Scientist: The target is a HAD hydrolase-like protein from Clostridiaceae: MIKGVIFDLDGVLVSTDELHYEAWKRLAEELGIDNFTKEDNEKQRGVSRMESLEVVLQKGNKEYSQEEKVVLADRKNSYYVEMLQKLDSSALLNGAVETLKMLREKGYKTAVGSASKNAPLIIEKTGLSPLIDKISCGLDITKSKPDPEVL

The starting minibinder is: QILHGFAFEVEKDKDFDPKNDEKNYKKFSKKFKKALKENKELYKKMSDEEIEIMAKLYFKVYKEFMK

Computed backbone of the complex, before any changes:
Amino acid sequence: MIKGVIFDLDGVLVSTDELHYEAWKRLAEELGIDNFTKEDNEKQRGVSRMESLEVVLQKGNKEYSQEEKVVLADRKNSYYVEMLQKLDSSALLNGAVETLKMLREKGYKTAVGSASKNAPLIIEKTGLSPLIDKISCGLDITKSKPDPEVL
Amino acid sequence: QILHGFAFEVEKDKDFDPKNDEKNYKKFSKKFKKALKENKELYKKMSDEEIEIMAKLYFKVYKEFMK
Repeated sequence: MIKGVIFDLDGVLVSTDELHYEAWKRLAEELGIDNFTKEDNEKQRGVSRMESLEVVLQKGNKEYSQEEKVVLADRKNSYYVEMLQKLDSSALLNGAVETLKMLREKGYKTAVGSASKNAPLIIEKTGLSPLIDKISCGLDITKSKPDPEVL
Repeated sequence: QILHGFAFEVEKDKDFDPKNDEKNYKKFSKKFKKALKENKELYKKMSDEEIEIMAKLYFKVYKEFMK
């Protein structure tokens, strides 16, 4: 009988919270917003990437078209991906590797389901790849739509 | 040690019909949303749209496991 467990990635197997903050802060600074703080970043927890962008933009003076907002959200993502290149196993949450190994020893399939299109890179950089049979990420939904960043 | 956060256990469904994604998804998404609601801290932070996106992502993996 096939059995499996599908894990959420961020906040379950790994933490990327600090990198998300740094990426938003960098975008804010480029837009002339020099007062983006960790308190502002807390308002971004659990919301979509477009809503997270609004948290940044509301601190500035400029209005943007929807097309421009997509570009800005993508630019933040490129900064975040750049920072992900330095990610390593220190980002793993306690119990992640042990739980995955235990399940695989018991014959379970293991997978990650994440709204983040960066899930494959994160899994690679943190060393989780040998412990994960399948990944479903934001790139796998409708192929043309922007991805949610949360979860 | 026990993981914090959301994980969703799946197993082979005898009623799984590889030719009928709509039926399979309806059954899967009901189970998924019930499990998600049990994680109240995560659930209360998610919009209906985010819940549906997550359900579809997990269903894709579920289908691969059921092949």

Every structure and binding verdict here comes from computation, not experiment.

What does Y58W do to the binder?

Colleague: Y58, in the second helix, rests against target I6 and G113 and hydrogen-bonds to the backbone of target D8. The swap ranks worse, and the model cannot place the binder reliably. Tryptophan lacks the hydroxyl and may be too broad for this spot.

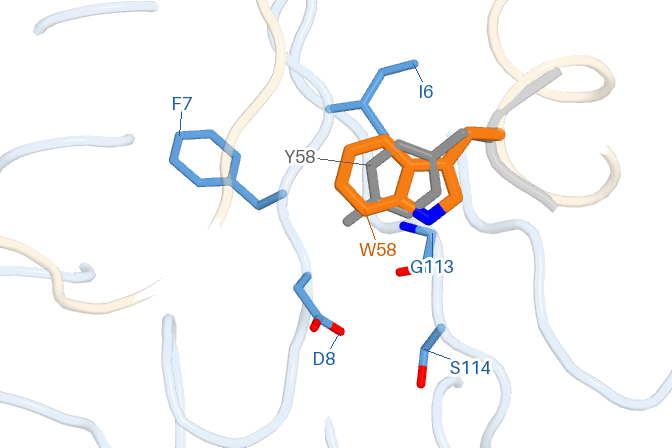
Y58W near target I6, D8 and G113, with the old side chain gray, the new one orange and target residues blue. These views use one predicted model apiece and draw its polar contacts as dashes; the text counts only contacts that most of the models share.

Scientist: What about F8K, E11K, Y58L and F65L together?

Colleague: In the binder's strand, F8 pairs with target I6 through the backbone and E11 touches target K3. Y58 sits as before, and F65 covers target G4, K109, A111 and K134. This design is far less likely to bind, by the model, and has no dependable pose. Losing aromatic bulk or adding positive charge near target lysines could each contribute.

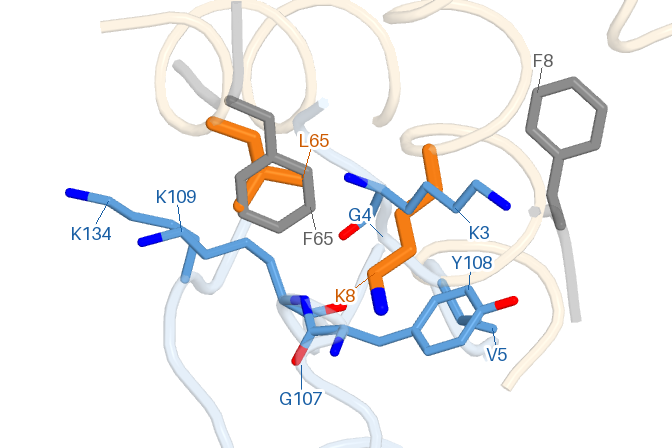
F65L and F8K, overlaid on the earlier pose, near target K3, G4 and K109.

Scientist: And I53V?

Colleague: I53, in the second helix, leans on target I141. The ranking is essentially unchanged. Valine makes no lasting contact, and a few contacts elsewhere fade, so that hydrophobic touch seems dispensable.

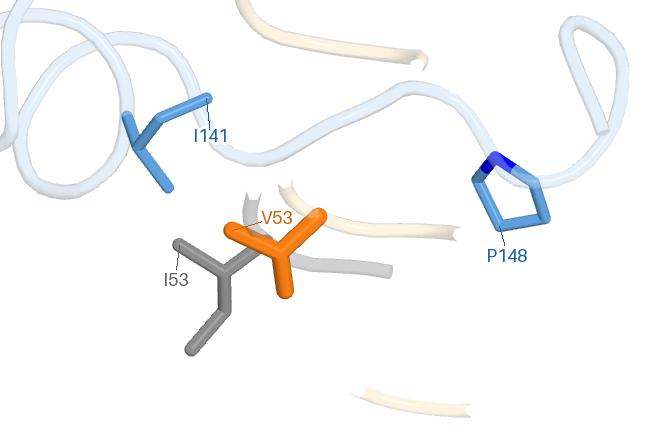
I53V beside target I141 and P148.

Scientist: Suppose V10I, I53K and Y58W come together?

Colleague: V10 pairs with and rests on target G4, I53 meets target I141, and Y58 reaches target I6, D8 and G113. The predicted effect is negative, with no trustworthy pose. Y58W did similar harm alone, so this says little about the other swaps.

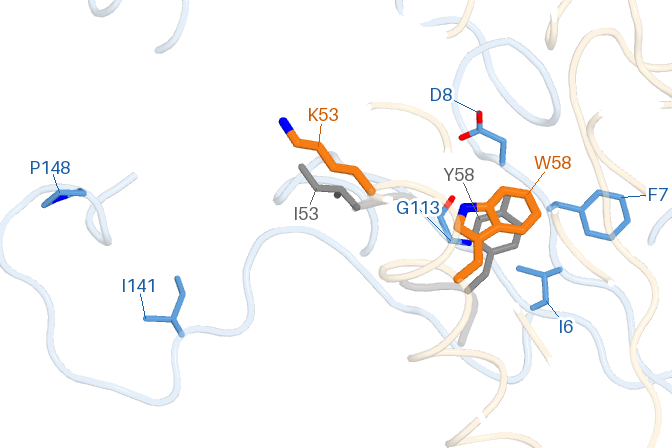
Y58W and I53K near target I6, D8, G113 and I141.

Scientist: How does F6I fare?

Colleague: F6, in the loop before the strand, makes a backbone hydrogen bond with target D8. The design ranks worse. That bond survives, while binder K60 loses its salt bridge to target D140. The local contacts don't explain the drop.

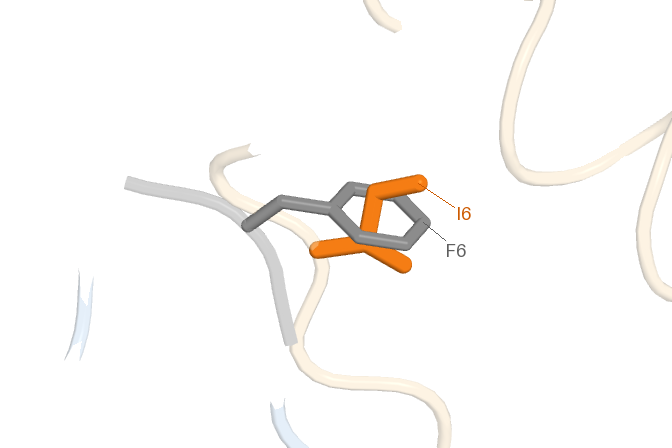
F6I, with no target residue near enough to show.

Scientist: What happens with Y62F?

Colleague: Y62, in the second helix, only grazes target I6. The predicted effect is strongly positive, making this the best design so far. Phenylalanine still just grazes that residue, but the pose shifts: binder F6 now pairs with target I6 instead of D8, and binder F8 with target G4. Removing the hydroxyl may suit a greasy environment, helping the helix and strand settle.

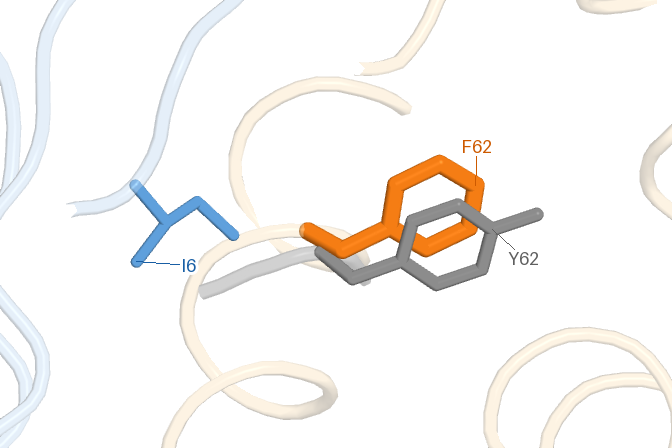
Y62F next to target I6.

Scientist: Keeping F62 as the baseline, what about Q1Y, H4Y, A7Y and F62E?

Colleague: Their contacts with the target are all light: Q1 with G11, H4 with F7 and V12, A7 with G4 and V5, and F62 with I6. The design ranks far worse and finds no reliable placement. A charge at the apparently greasy position 62 is a plausible cause, though the tyrosines could also interfere.

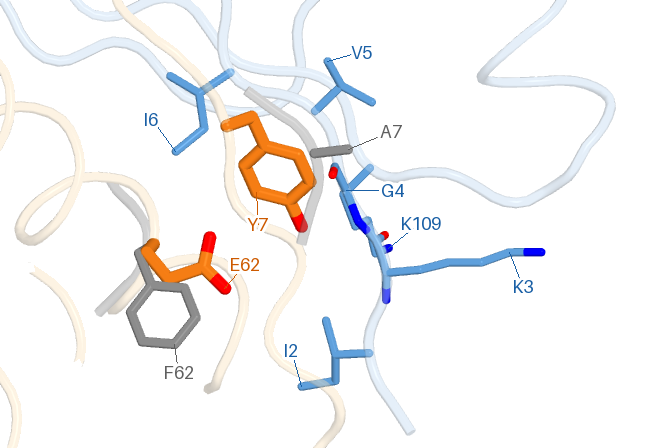
A7Y and F62E, overlaid on the earlier pose, near target G4, V5 and I6.

Scientist: And A7L, F28L, L57M and F62Q?

Colleague: A7 brushes target G4 and V5, while F28, in the first helix, and F62 brush target I6. L57, in the second helix, nestles against target S114, A115, S136, C137 and I141. By the model, binding is much less likely, and the pose is uncertain. Position 62 again turns polar, but the other swaps could also disturb the packing.

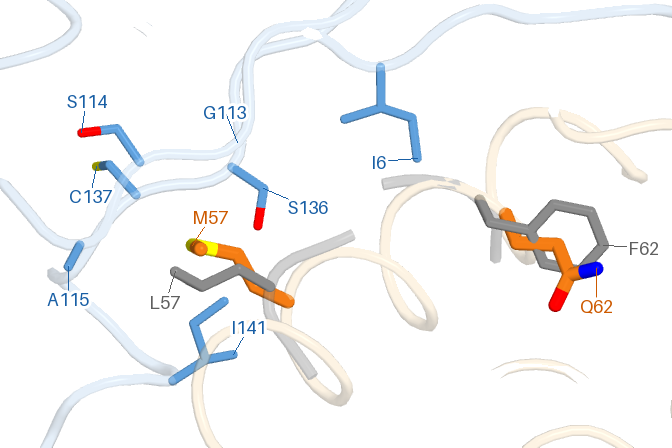
L57M and F62Q near target I6, S136, C137 and I141.

Scientist: What do I2P, K12E and V61L do?

Colleague: Binder I2 has no stable contact, K12 touches target I2, and V61, in the second helix, lies on target I6, A111, I135 and S136. This ranks better and becomes the best design so far. P2 stays free, E12 pairs with the backbone of target M1 and touches target K3, and L61 additionally reaches target K134. The pose shifts, restoring the backbone pairing of binder F6 and F8 with target D8 and I6. Leucine may fill the space better and glutamate may suit the nearby lysine, but neither is tested alone.

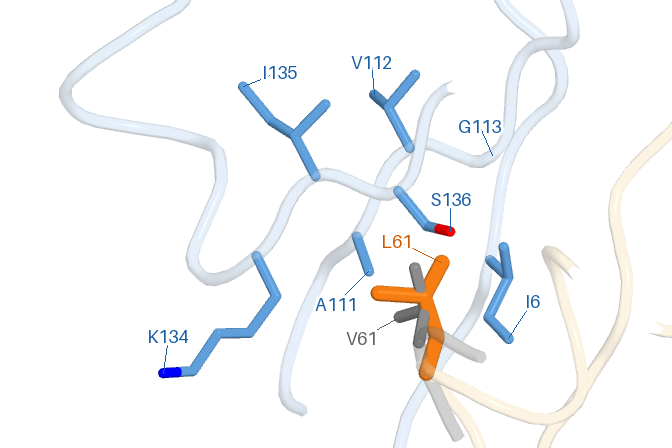
V61L among target I6, A111, K134, I135 and S136.

Scientist: With those carried forward, what about F6L, F8M, I53K and F65I?

Colleague: F6 and F8 pair with target D8 and I6, I53 rests on target I141, and F65 contacts target K3, G4, I6, K109 and A111. The model finds this more likely to bind, so it is now the best design so far. Both backbone pairings persist, K53 only skims target I141, and I65 packs against target K3, I6 and K109. Binder Y43 and M54 gain contacts with target D8, and binder Y58 bonds to the backbone of target F7. Slimmer hydrophobic side chains may let the binder seat more closely, though the credit belongs to the group.

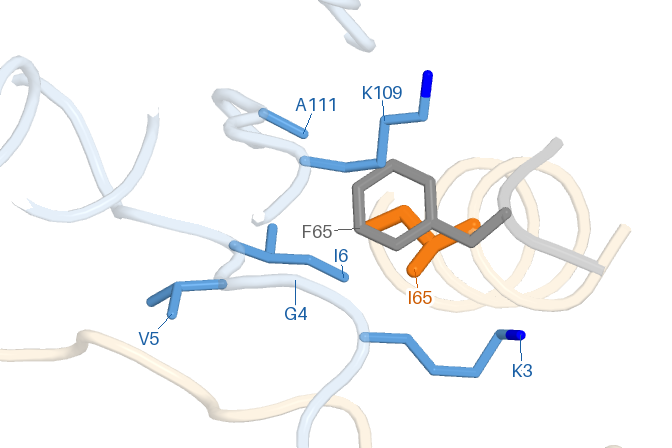
F65I near target K3, I6, K109 and A111.

Scientist: From that design, how about K53R, L57H and K60N?

Colleague: K53 skims target I141, and K60 skims target S136 and D140. L57 packs against target S136, C137 and I141, with a backbone hydrogen bond to that serine. The predicted effect is negative. R53 bonds to the backbone of target D140, H57 bonds to target S136 and touches L139, and N60 loses contact. The strand's end pairs differently too. The new polar bonds apparently don't replace leucine's fit, though any of the swaps may contribute.

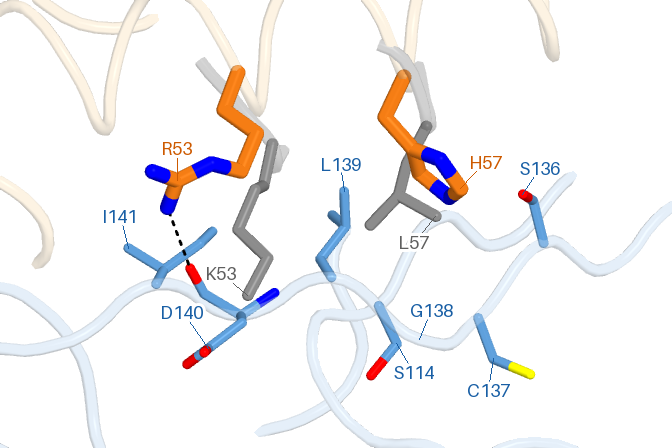
L57H and K53R near target S136, L139, D140 and I141.

Scientist: What of V10S, K45Y and Y58H?

Colleague: V10 pairs with target K3 and G4 and packs against target I6. K45, in a loop, touches target G46. Y58 rests on target I6 and G113 and bonds to the target backbone at F7, D8 and G113. The design ranks far worse, without a credible pose. Serine and histidine probably strip hydrophobic cover from target I6, and histidine may not reach tyrosine's partners.

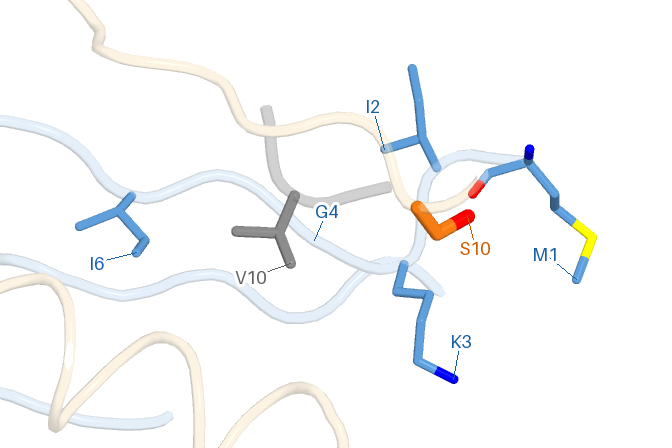
V10S, overlaid on the earlier pose, near target K3, G4 and I6.

Scientist: And L57F alone?

Colleague: L57 sits against target S136, C137 and I141. The predicted effect is strongly negative. The ring reaches target G113 and L139 but gives up target I141 and the backbone bond to S136, and pairing changes at the strand's end. Shape seems to matter here as well as hydrophobicity.

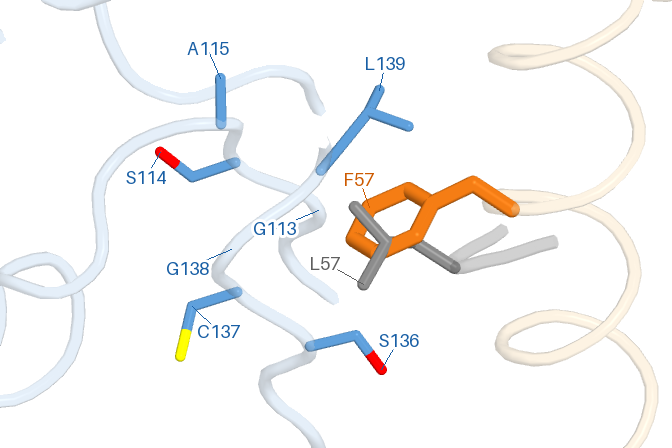
L57F near target G113, S136, C137 and L139.

Scientist: What about K45A, L57V and L61A?

Colleague: K45 touches target G46, L57 holds the same patch, and L61 spans target I6, A111 and K134 through S136. This one is less likely to bind, by the model. The pose shifts and A45 nearly loses contact. V57 keeps leucine's partners and adds target G113 and S114, but A61 retains only target I6. A gap at 61 is a likely, though unisolated, cause.

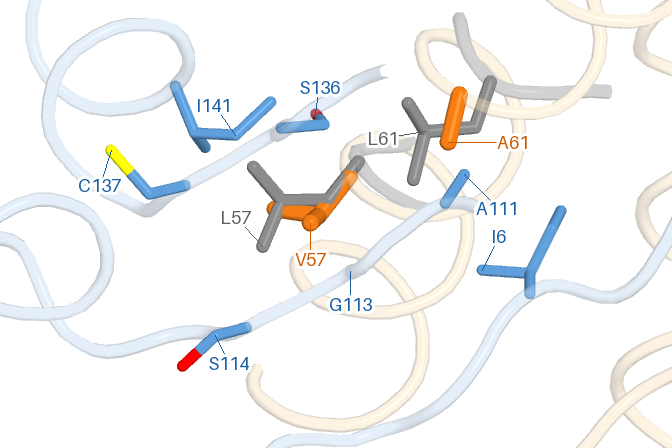
L57V and L61A near target I6, A111, S136 and I141.

Scientist: Does K67W matter?

Colleague: K67, the binder's last residue, just brushes target K3. The predicted effect is neutral. Tryptophan finds no steady partner, probably because it lies outside the interface, and the swap is dropped.

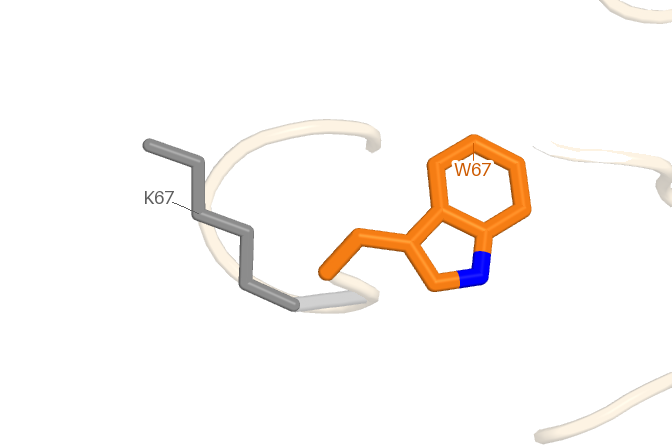
K67W, with no target residue close enough to draw.

Scientist: And A7W, L42A and K56W?

Colleague: A7 touches target F7, L42 in the first helix has no persistent contact, and K56 grazes target I141. The design ranks about level, so the best design so far stands. W7 adds target V5, W56 reaches target K145, and A42 stays free, while binder Y58 loses its bond to target F7. Extra contact area evidently need not help.

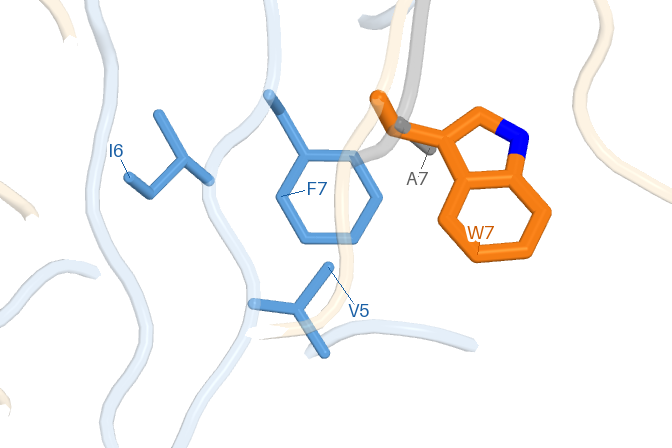
A7W beside target V5, I6 and F7.

Scientist: Which design is best overall?

Colleague: It carries I2P, F6L, F8M, K12E, I53K, V61L, Y62F and F65I, and ranks far better than the start, with a confidently predicted interface: QPLHGLAMEVEEDKDFDPKNDEKNYKKFSKKFKKALKENKELYKKMSDEEIEKMAKLYFKLFKEIMK

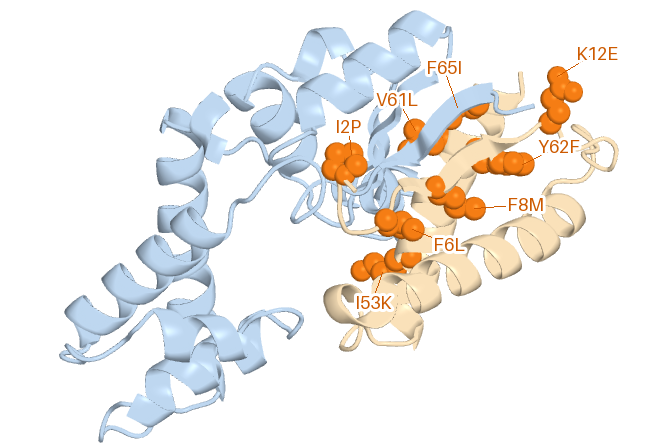
The final complex, with the target pale blue, the binder pale orange and changed side chains as orange spheres.

Scientist: So what does this target want from a binder?

Colleague: The predictions favor backbone pairing from binder positions 6, 8, 10 and 12 along target M1 to D8, backed by a helix with a well-fitted hydrophobic face. Binder V10, Y58, L61 and I65 gather around target I6, with Y58 also bonding to the target backbone. Binder L57 fits against target S136, C137 and I141, while binder Y43 and M54 meet target D8. Position 62 does best as phenylalanine, the clearest single gain despite little direct contact.

They disfavor tryptophan at 58, phenylalanine at 57 and isoleucine at 6, each costly alone. Less certainly, since these came in groups, avoid polar residues at 10, 57 and 62, smaller replacements for Y58, and alanine at 61. Positions 53 and 67 appear more forgiving.